# Shaping a minibinder for a Paenibacillus rhodanese domain-containing protein

The starting design was a 65-residue minibinder aimed at a rhodanese domain-containing protein from Paenibacillus. Every structure and effect on binding described here was computed rather than measured.

Target: MKYIVPLLMLLALVTGCSGGSDEGSPEASEFLASKGYTVVSHKGGVVRYVLNGRLLASMPYMKDWALQEVDPTPYVGQTVEIERYVVTGHPLGAGEINVSVFLSGGKPIGGISFPPGESSEEASRSLDGRTLEEVTGKPMEAWQAEWLAKYGG

Starting binder: GPYKIYIIIKGITKELLKKYPYEEIKEYYESLLEENKDDDILADIYQMLIYVLNYQQQIIEYKNQ

Co-folded model of the target and the binder:
């Protein structure tokens, strides 16, 4: 009798888990700190999507993943979460810099950053502040053709 | 191409943000995603709408600093 309630609570916890909290992930904050950035605040607004080949062939996901130094293929079919932070100590400037951390299964897997005064999707850079051309070593047309041949369809 | 749907979605979301609060648009997009989660193409579109909404709200917040 007295063990039925704890077992039911355990099953509810296992079956009721929906993912991350709206407070942001301690793992993401630790990840940013490991890069030398000081977290000032978490901005909320978690974005969640299930990665697939169609998204890899579409903006803005195509650029998000091209800016990472990892092969996206192992993440196809997984839920990716994007958490927004404000940091200092970032290469893009002396002031506050907006960054996003990408997570899968609660584990930080990458991110992007935005230069001060520019916060459009076109202004995004790698987490450490490099442009797409700097990361890939190629102009847009060459990079895009190779990307679509490799990951898209 | 890879930009066609994205450009349309940015335009729609930018116009909605001129008329409605972010939270109302967010709730609307999330309800559309939930209603259509079993259609792969529509789910992709609504996930992209939510993504773009959050980026455009980030732009507004940054400009208002």

The binder's third helix made most of the contact. At its middle, Tyr51 sat among target Val47, Pro60, Tyr61 and Ile82 and hydrogen-bonded to target Asp64. Toward one end, binder Asp44 formed a salt bridge with target Arg54; toward the other, binder Ile59 and Tyr62 met the target's Pro116–Ser120 loop. Near the binder's N-terminus, Pro2, Tyr3 and Tyr6 gathered around target Met59.

Each mutant was built on and compared with the best binder up to that point, called the baseline.

## 1. I59V+Y62E

I59V+Y62E was predicted to strengthen binding. Binder Val59 kept isoleucine's packing on target Ser119 and Ser120. Binder Glu62 exchanged tyrosine's contacts with target Pro116 and Gly117 for a salt bridge to Lys43 and hydrogen bonds to Asn98 and Ser119. A carboxylate plausibly suited this polar patch, though neither mutation was tested alone. The pair became the baseline.

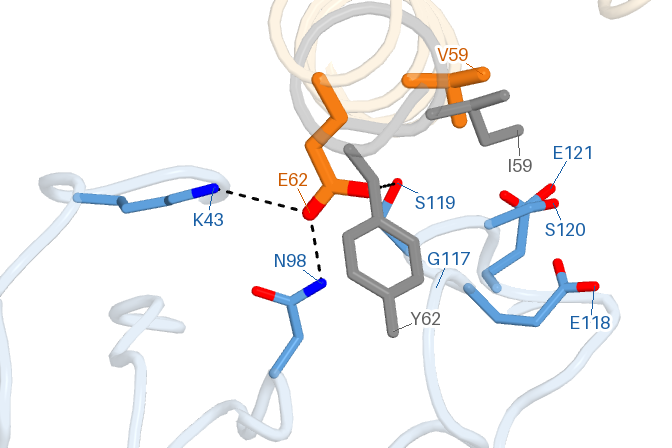
Y62E and I59V near target Lys43, Asn98 and Ser119, with old side chains gray, new ones orange and target residues blue. Dashes in these pictures mark polar contacts in a single prediction; some don't hold up in repeat predictions, and the text doesn't count them.

## 2. D40Y+Y51N

Adding D40Y+Y51N made predicted binding far weaker, and the binder could not be placed reliably. Its Asp40 had paired with target Arg54, while its Tyr51 had filled the central hydrophobic patch. Losing the charge, the ring or both could have been responsible.

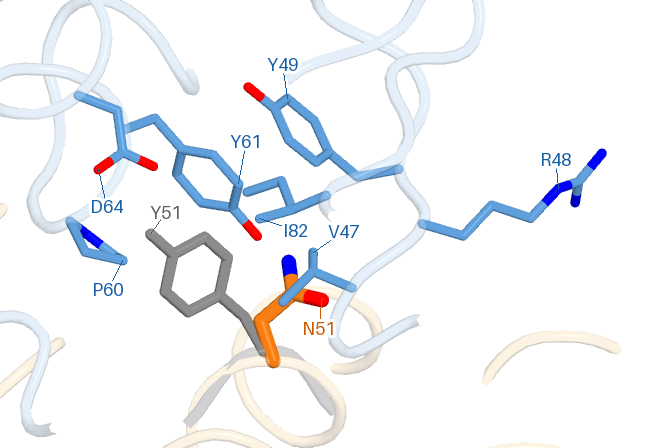
Y51N laid onto the baseline pose, near target Val47, Pro60, Tyr61 and Asp64.

## 3. Y51I+Q58K

The computed effect of Y51I+Q58K was to weaken binding sharply. Binder Ile51 still touched target Val47, Pro60 and Tyr61, but lost Ile82, Glu121 and the hydrogen bond to Asp64. Binder Lys58 bonded to the backbone of target Lys43, whereas glutamine had rested on Val46. Hydrophobicity alone may have been insufficient at position 51.

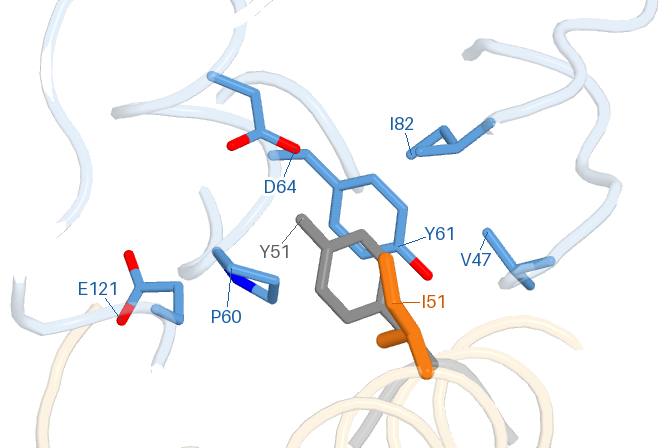
Y51I among target Val47, Pro60, Tyr61, Asp64 and Ile82.

## 4. Y3K+Y6F

Under Y3K+Y6F, the modelled interaction was strongly disfavoured. On the binder's first helix, Lys3 only grazed target Met59 and lost tyrosine's hydrogen bond to Gln144. Binder Phe6 kept the ring's packing but had no hydroxyl to offer target Glu121. The binder also shifted, suggesting that one or both tyrosines helped position it.

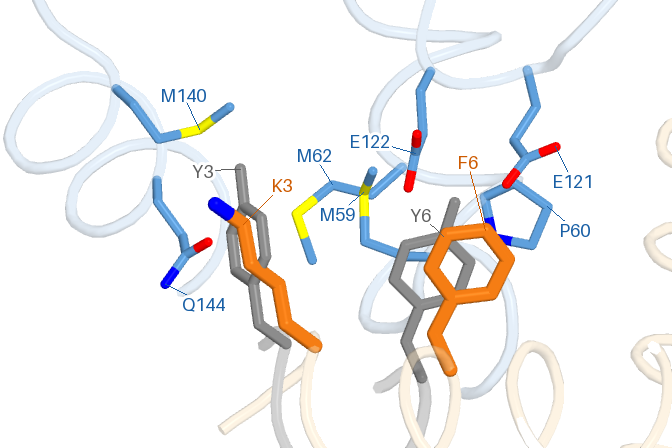
Y3K and Y6F near target Met59, Pro60, Glu121 and Gln144.

## 5. D44A+Y51F

In the prediction, D44A+Y51F made binding weaker. Binder Ala44 touched target Arg54 but gave up aspartate's salt bridge to it and hydrogen bond to Asn52. Binder Phe51 retained most of the central packing without the bond to target Asp64. The missing polar contacts probably mattered, though their costs could not be separated.

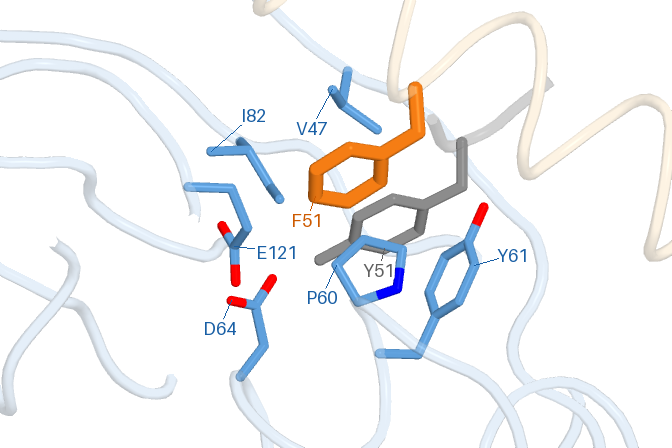
Y51F beside target Pro60, Tyr61, Asp64 and Ile82.

## 6. K10L+I41F

Adding K10L+I41F left expected binding about the same. Binder Leu10 leaned on target Glu121 in place of lysine's salt bridge to Glu122, and binder Phe41 found no lasting partner. The pose shifted, bringing binder Lys26 and Ile50 against target Val46 and Val47 respectively, which may have compensated. The baseline stayed as it was.

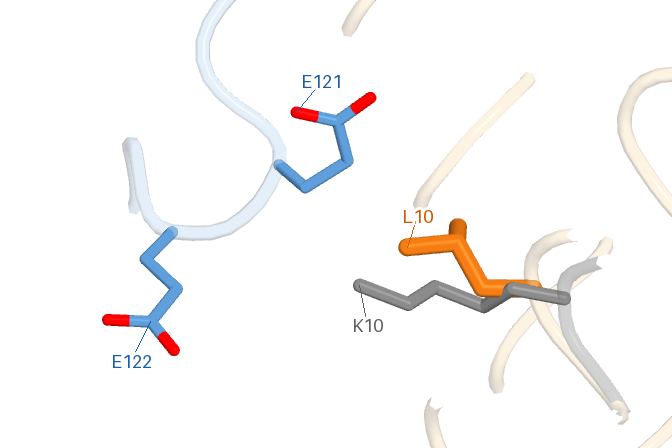
K10L beside target Glu121 and Glu122.

## 7. Y51R+E62Q

What Y51R+E62Q did to predicted binding was weaken it greatly. No dependable pose emerged, so any explanation rests on the old contacts. Binder Arg51 would have brought a charge into a largely hydrophobic site, while neutral Gln62 could not have kept the salt bridge to target Lys43.

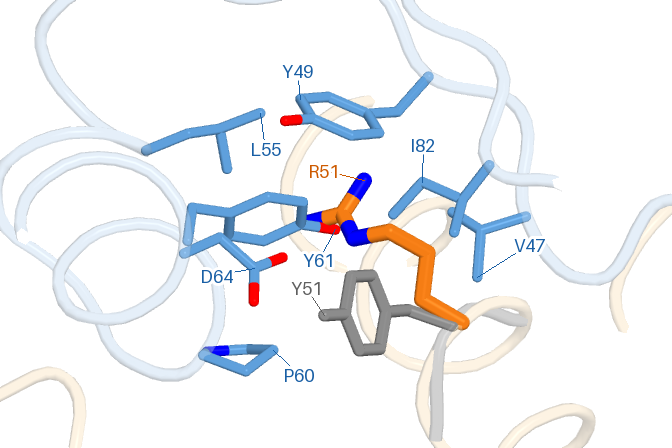
Y51R overlaid on the baseline pose, near target Val47, Tyr61, Asp64 and Ile82.

## 8. K10V+I41Y

With K10V+I41Y, the computed interaction was disfavoured. Neither new side chain held a steady contact, and the salt bridge to target Glu122 disappeared, as did binder Tyr3's bond to target Gln144. Mutant 6 had lost the same bridge without a net penalty, so the difference may have been that no new contacts formed here.

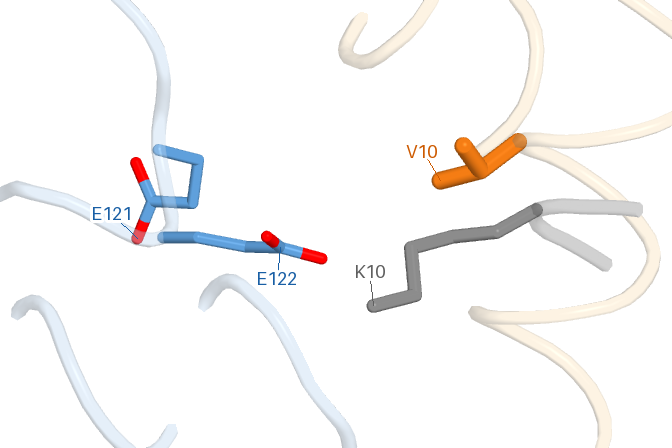
K10V beside target Glu121 and Glu122.

## 9. I41P+D44K

I41P+D44K was predicted to make binding far weaker. Binder Lys44 lay against target Arg54 and Leu55, putting like charges where a salt bridge had been and losing the bond to Asn52. Binder Pro41, like isoleucine, only brushed target Arg54, but proline lacks a backbone hydrogen-bond donor and may have disturbed the helix.

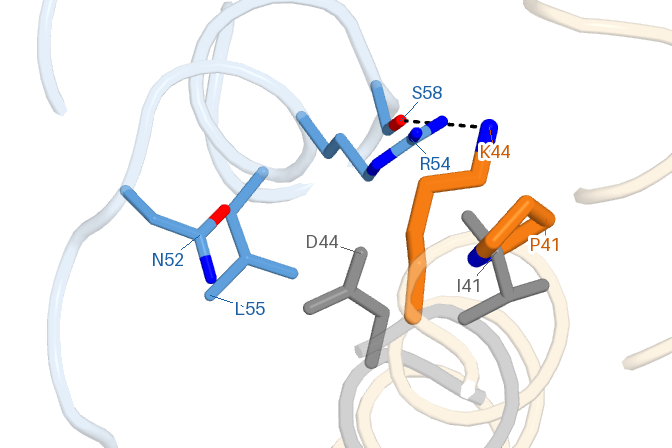
D44K and I41P near target Asn52, Arg54 and Leu55.

## 10. Y51E+V59A

Introducing Y51E+V59A made modelled binding much weaker and left the binder's placement uncertain. Its Glu51 would have put a negative charge near target Asp64 among hydrophobic residues, a likely mismatch. Its Ala59 would also have offered less surface to target Ser119 and Ser120.

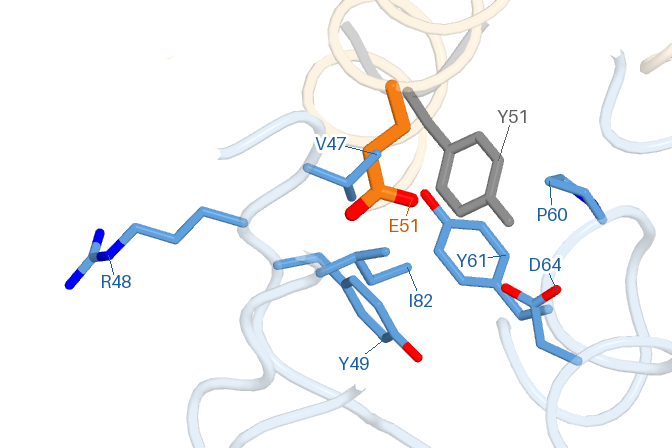
Y51E laid onto the baseline pose, near target Pro60, Tyr61, Asp64 and Ile82.

## 11. Y3L+E62Y

The predicted effect of Y3L+E62Y was to weaken binding. Binder Leu3 stayed against target Met59 but could not hydrogen-bond to Gln144. The restored binder Tyr62 rested on target Asn98, without glutamate's salt bridge or hydrogen bonds. That fitted the case for Glu62 in mutant 1, although Y3L could have shared the cost.

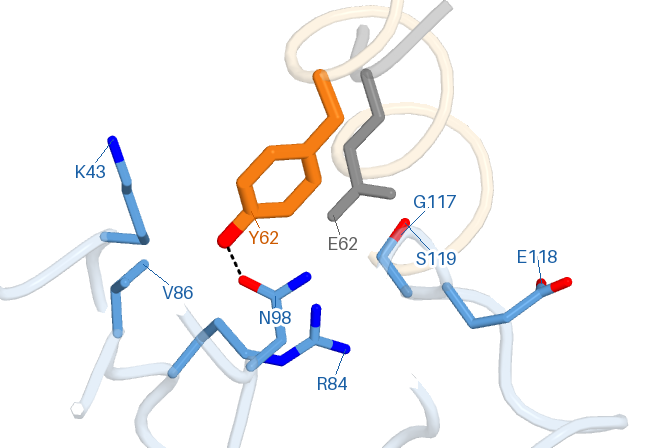
E62Y near target Lys43, Asn98 and Ser119.

## 12. Y55D+Q58F

Under Y55D+Q58F, the modelled interaction was favoured. Binder Tyr55 had touched target Val46, Val47, Phe114 and Glu121; the smaller aspartate hydrogen-bonded to target Ser120 and the Glu121 backbone. A helical turn away, binder Phe58 lay against target Arg84, and its backbone bonded to Ser119. Moving the aromatic bulk along the helix may have matched this surface better. Both mutations joined the baseline.

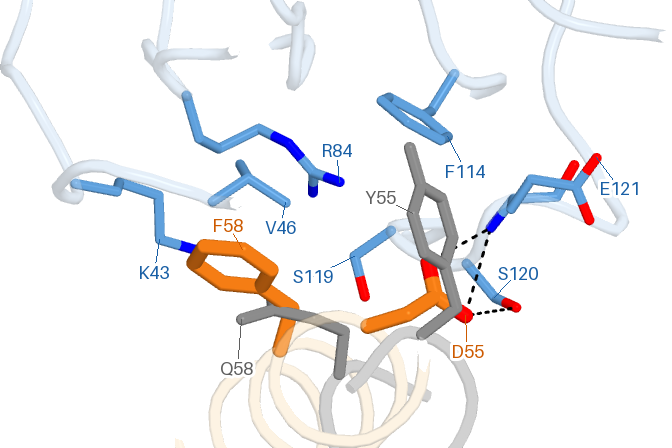
Y55D and Q58F near target Val46, Arg84, Ser120 and Glu121.

## 13. P2W+Y6F

On this prediction, P2W+Y6F made binding weaker. Binder Pro2 had nestled against target Met62 and Leu148, with a backbone hydrogen bond to Met59. The bulky tryptophan left those contacts for target Arg54. Binder Phe6 again lost the hydrogen bond to target Glu121, so either change could have contributed.

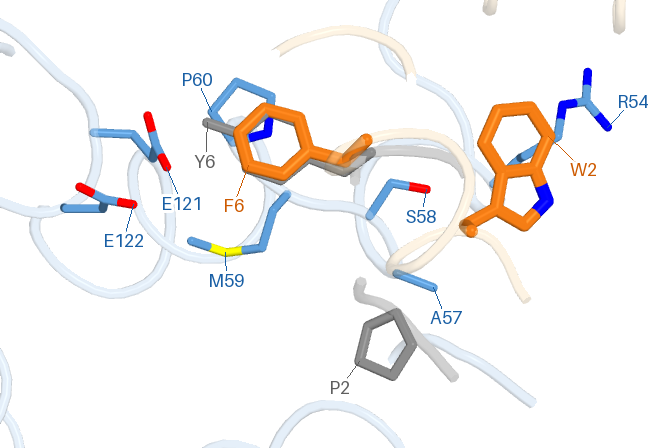
P2W and Y6F near target Arg54, Met59, Pro60 and Glu121.

## 14. G11A+Q47T

Adding G11A+Q47T made predicted binding tighter. The local contacts did not explain why: binder Ala11, like glycine, had no steady partner, and binder Thr47 stayed on target Tyr49 while losing glutamine's bond to the Val50 backbone. Alanine may have stabilised the first helix, and elsewhere binder Asp55 gained a salt bridge to target Arg84. This mutant became the baseline.

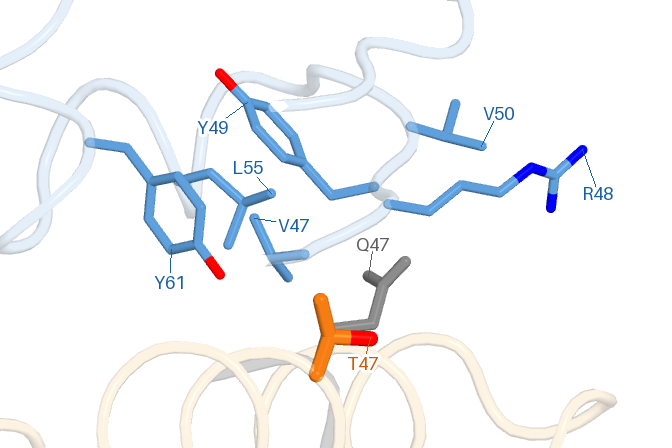
Q47T near target Tyr49, Val50 and Tyr61.

## 15. P2S+E61D

What P2S+E61D did to computed binding was weaken it. Binder Ser2 contacted target Ala57 and Ser58 instead of Met59, Met62 and Leu148. Binder Asp61 lost the salt bridge that glutamate had by then formed with target Lys43, perhaps because the shorter side chain could not reach.

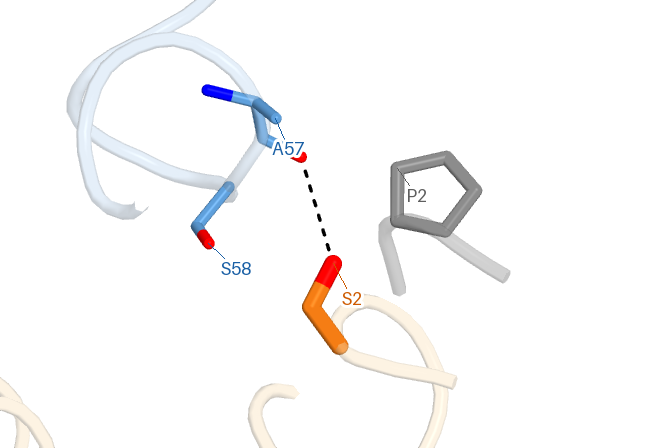
P2S near target Ala57 and Ser58, with the old binder laid onto the new pose.

## 16. Y51H+N54S

With Y51H+N54S, the predicted interaction was heavily disfavoured. Binder His51 hydrogen-bonded to target Asp64 and Tyr61 but no longer reached Val46 or Val47. Binder Ser54 traded asparagine's hold on target Val46 for a bond to Arg84. Keeping the Asp64 bond was apparently not enough when the neighbouring packing was lost.

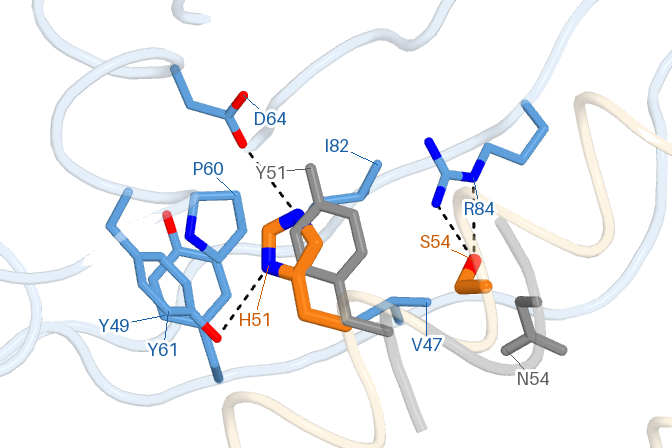
Y51H and N54S near target Val47, Tyr61, Asp64 and Arg84.

## 17. Y3R+I50P

Y3R+I50P was computed to make binding far weaker, with no trustworthy pose. Arginine replaced the binder ring that had met target Met59 and Gln144. Binder Ile50 had hardly contacted the target, but a proline there could have kinked the third helix right beside Tyr51.

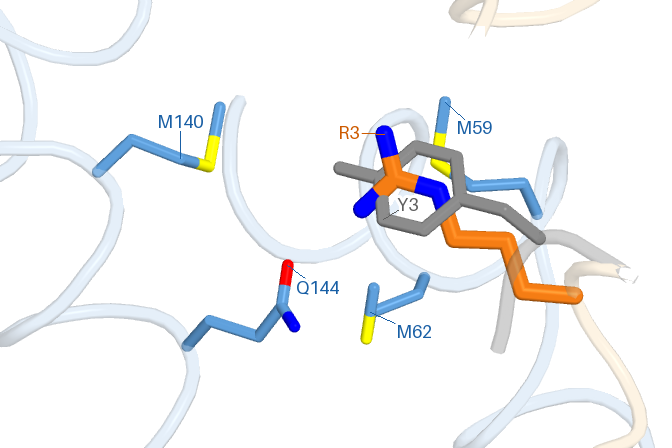
Y3R overlaid on the baseline pose, near target Met59, Met140 and Gln144.

## 18. P2A+Y6R

Introducing P2A+Y6R made expected binding much weaker. Binder Ala2 kept the backbone bond to target Met59 but lost proline's packing on Met62 and Leu148. Binder Arg6 formed a salt bridge with target Glu121 while leaving Pro60. The new charge pair seemingly could not offset the lost packing and the loss of binder Glu61's bridge to target Lys43.

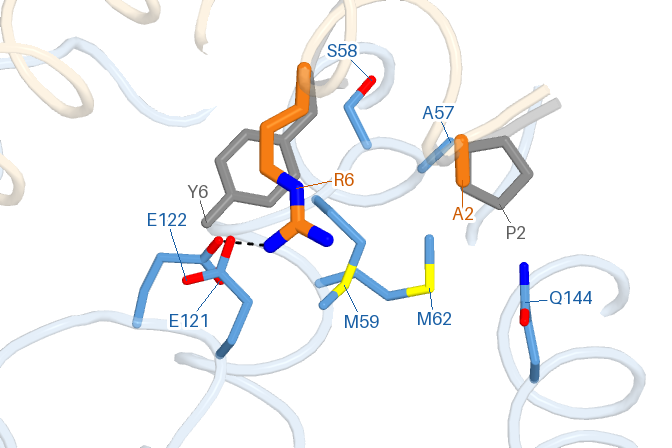
P2A and Y6R near target Met59, Met62 and Glu121.

## The final design

Mutant 14 was the best overall, carrying G11A+Q47T+Y55D+Q58F+I59V+Y62E. It was predicted to bind far better than the starting design, and its interface was modelled with confidence.

Final binder: GPYKIYIIIKAITKELLKKYPYEEIKEYYESLLEENKDDDILADIYTMLIYVLNDQQFVIEEKNQ

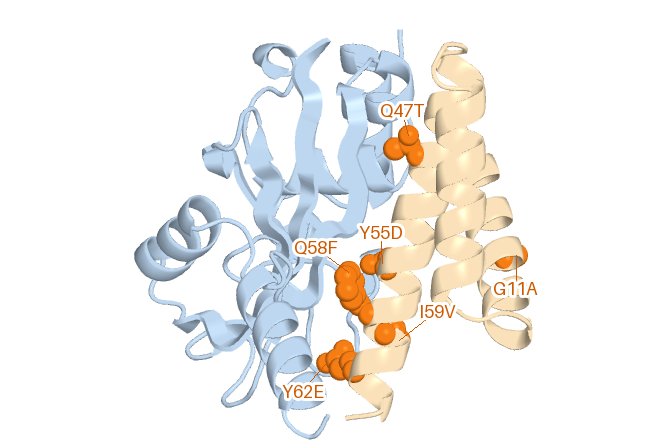
The whole final complex, with the target pale blue, the binder pale orange and side chains that differ from the start as orange spheres.

## What this target wants from a binder

The predictions favoured tyrosine at binder position 51, where a large ring covered a hydrophobic patch and a hydroxyl reached target Asp64. Every mutant replacing it fared worse, the phenylalanine one least severely. Because mutations always came in pairs, this and the other single-position preferences remain inferences.

Around that centre, the predictions favoured acidic side chains facing the target's basic ones: binder Asp44 with target Arg54, Asp55 with target Arg84, and Glu61 with target Lys43. Binder Glu62 ended up hydrogen-bonded to the target's loop at Gly117 and Ser119. Binder Asn54 held the backbone of target Val46, while aromatic Phe58 and compact Val59 supplied packing. At the binder's N-terminus, Pro2, Tyr3 and Tyr6 were preferred, combining close contact around target Met59 with hydrogen bonds. Binder positions 10 and 41 tolerated one pair of replacements but not another.

The predictions went against mutants that put small or charged residues at binder position 51, set a positive charge against target Arg54, introduced proline into the third helix, or replaced the N-terminal proline and tyrosines.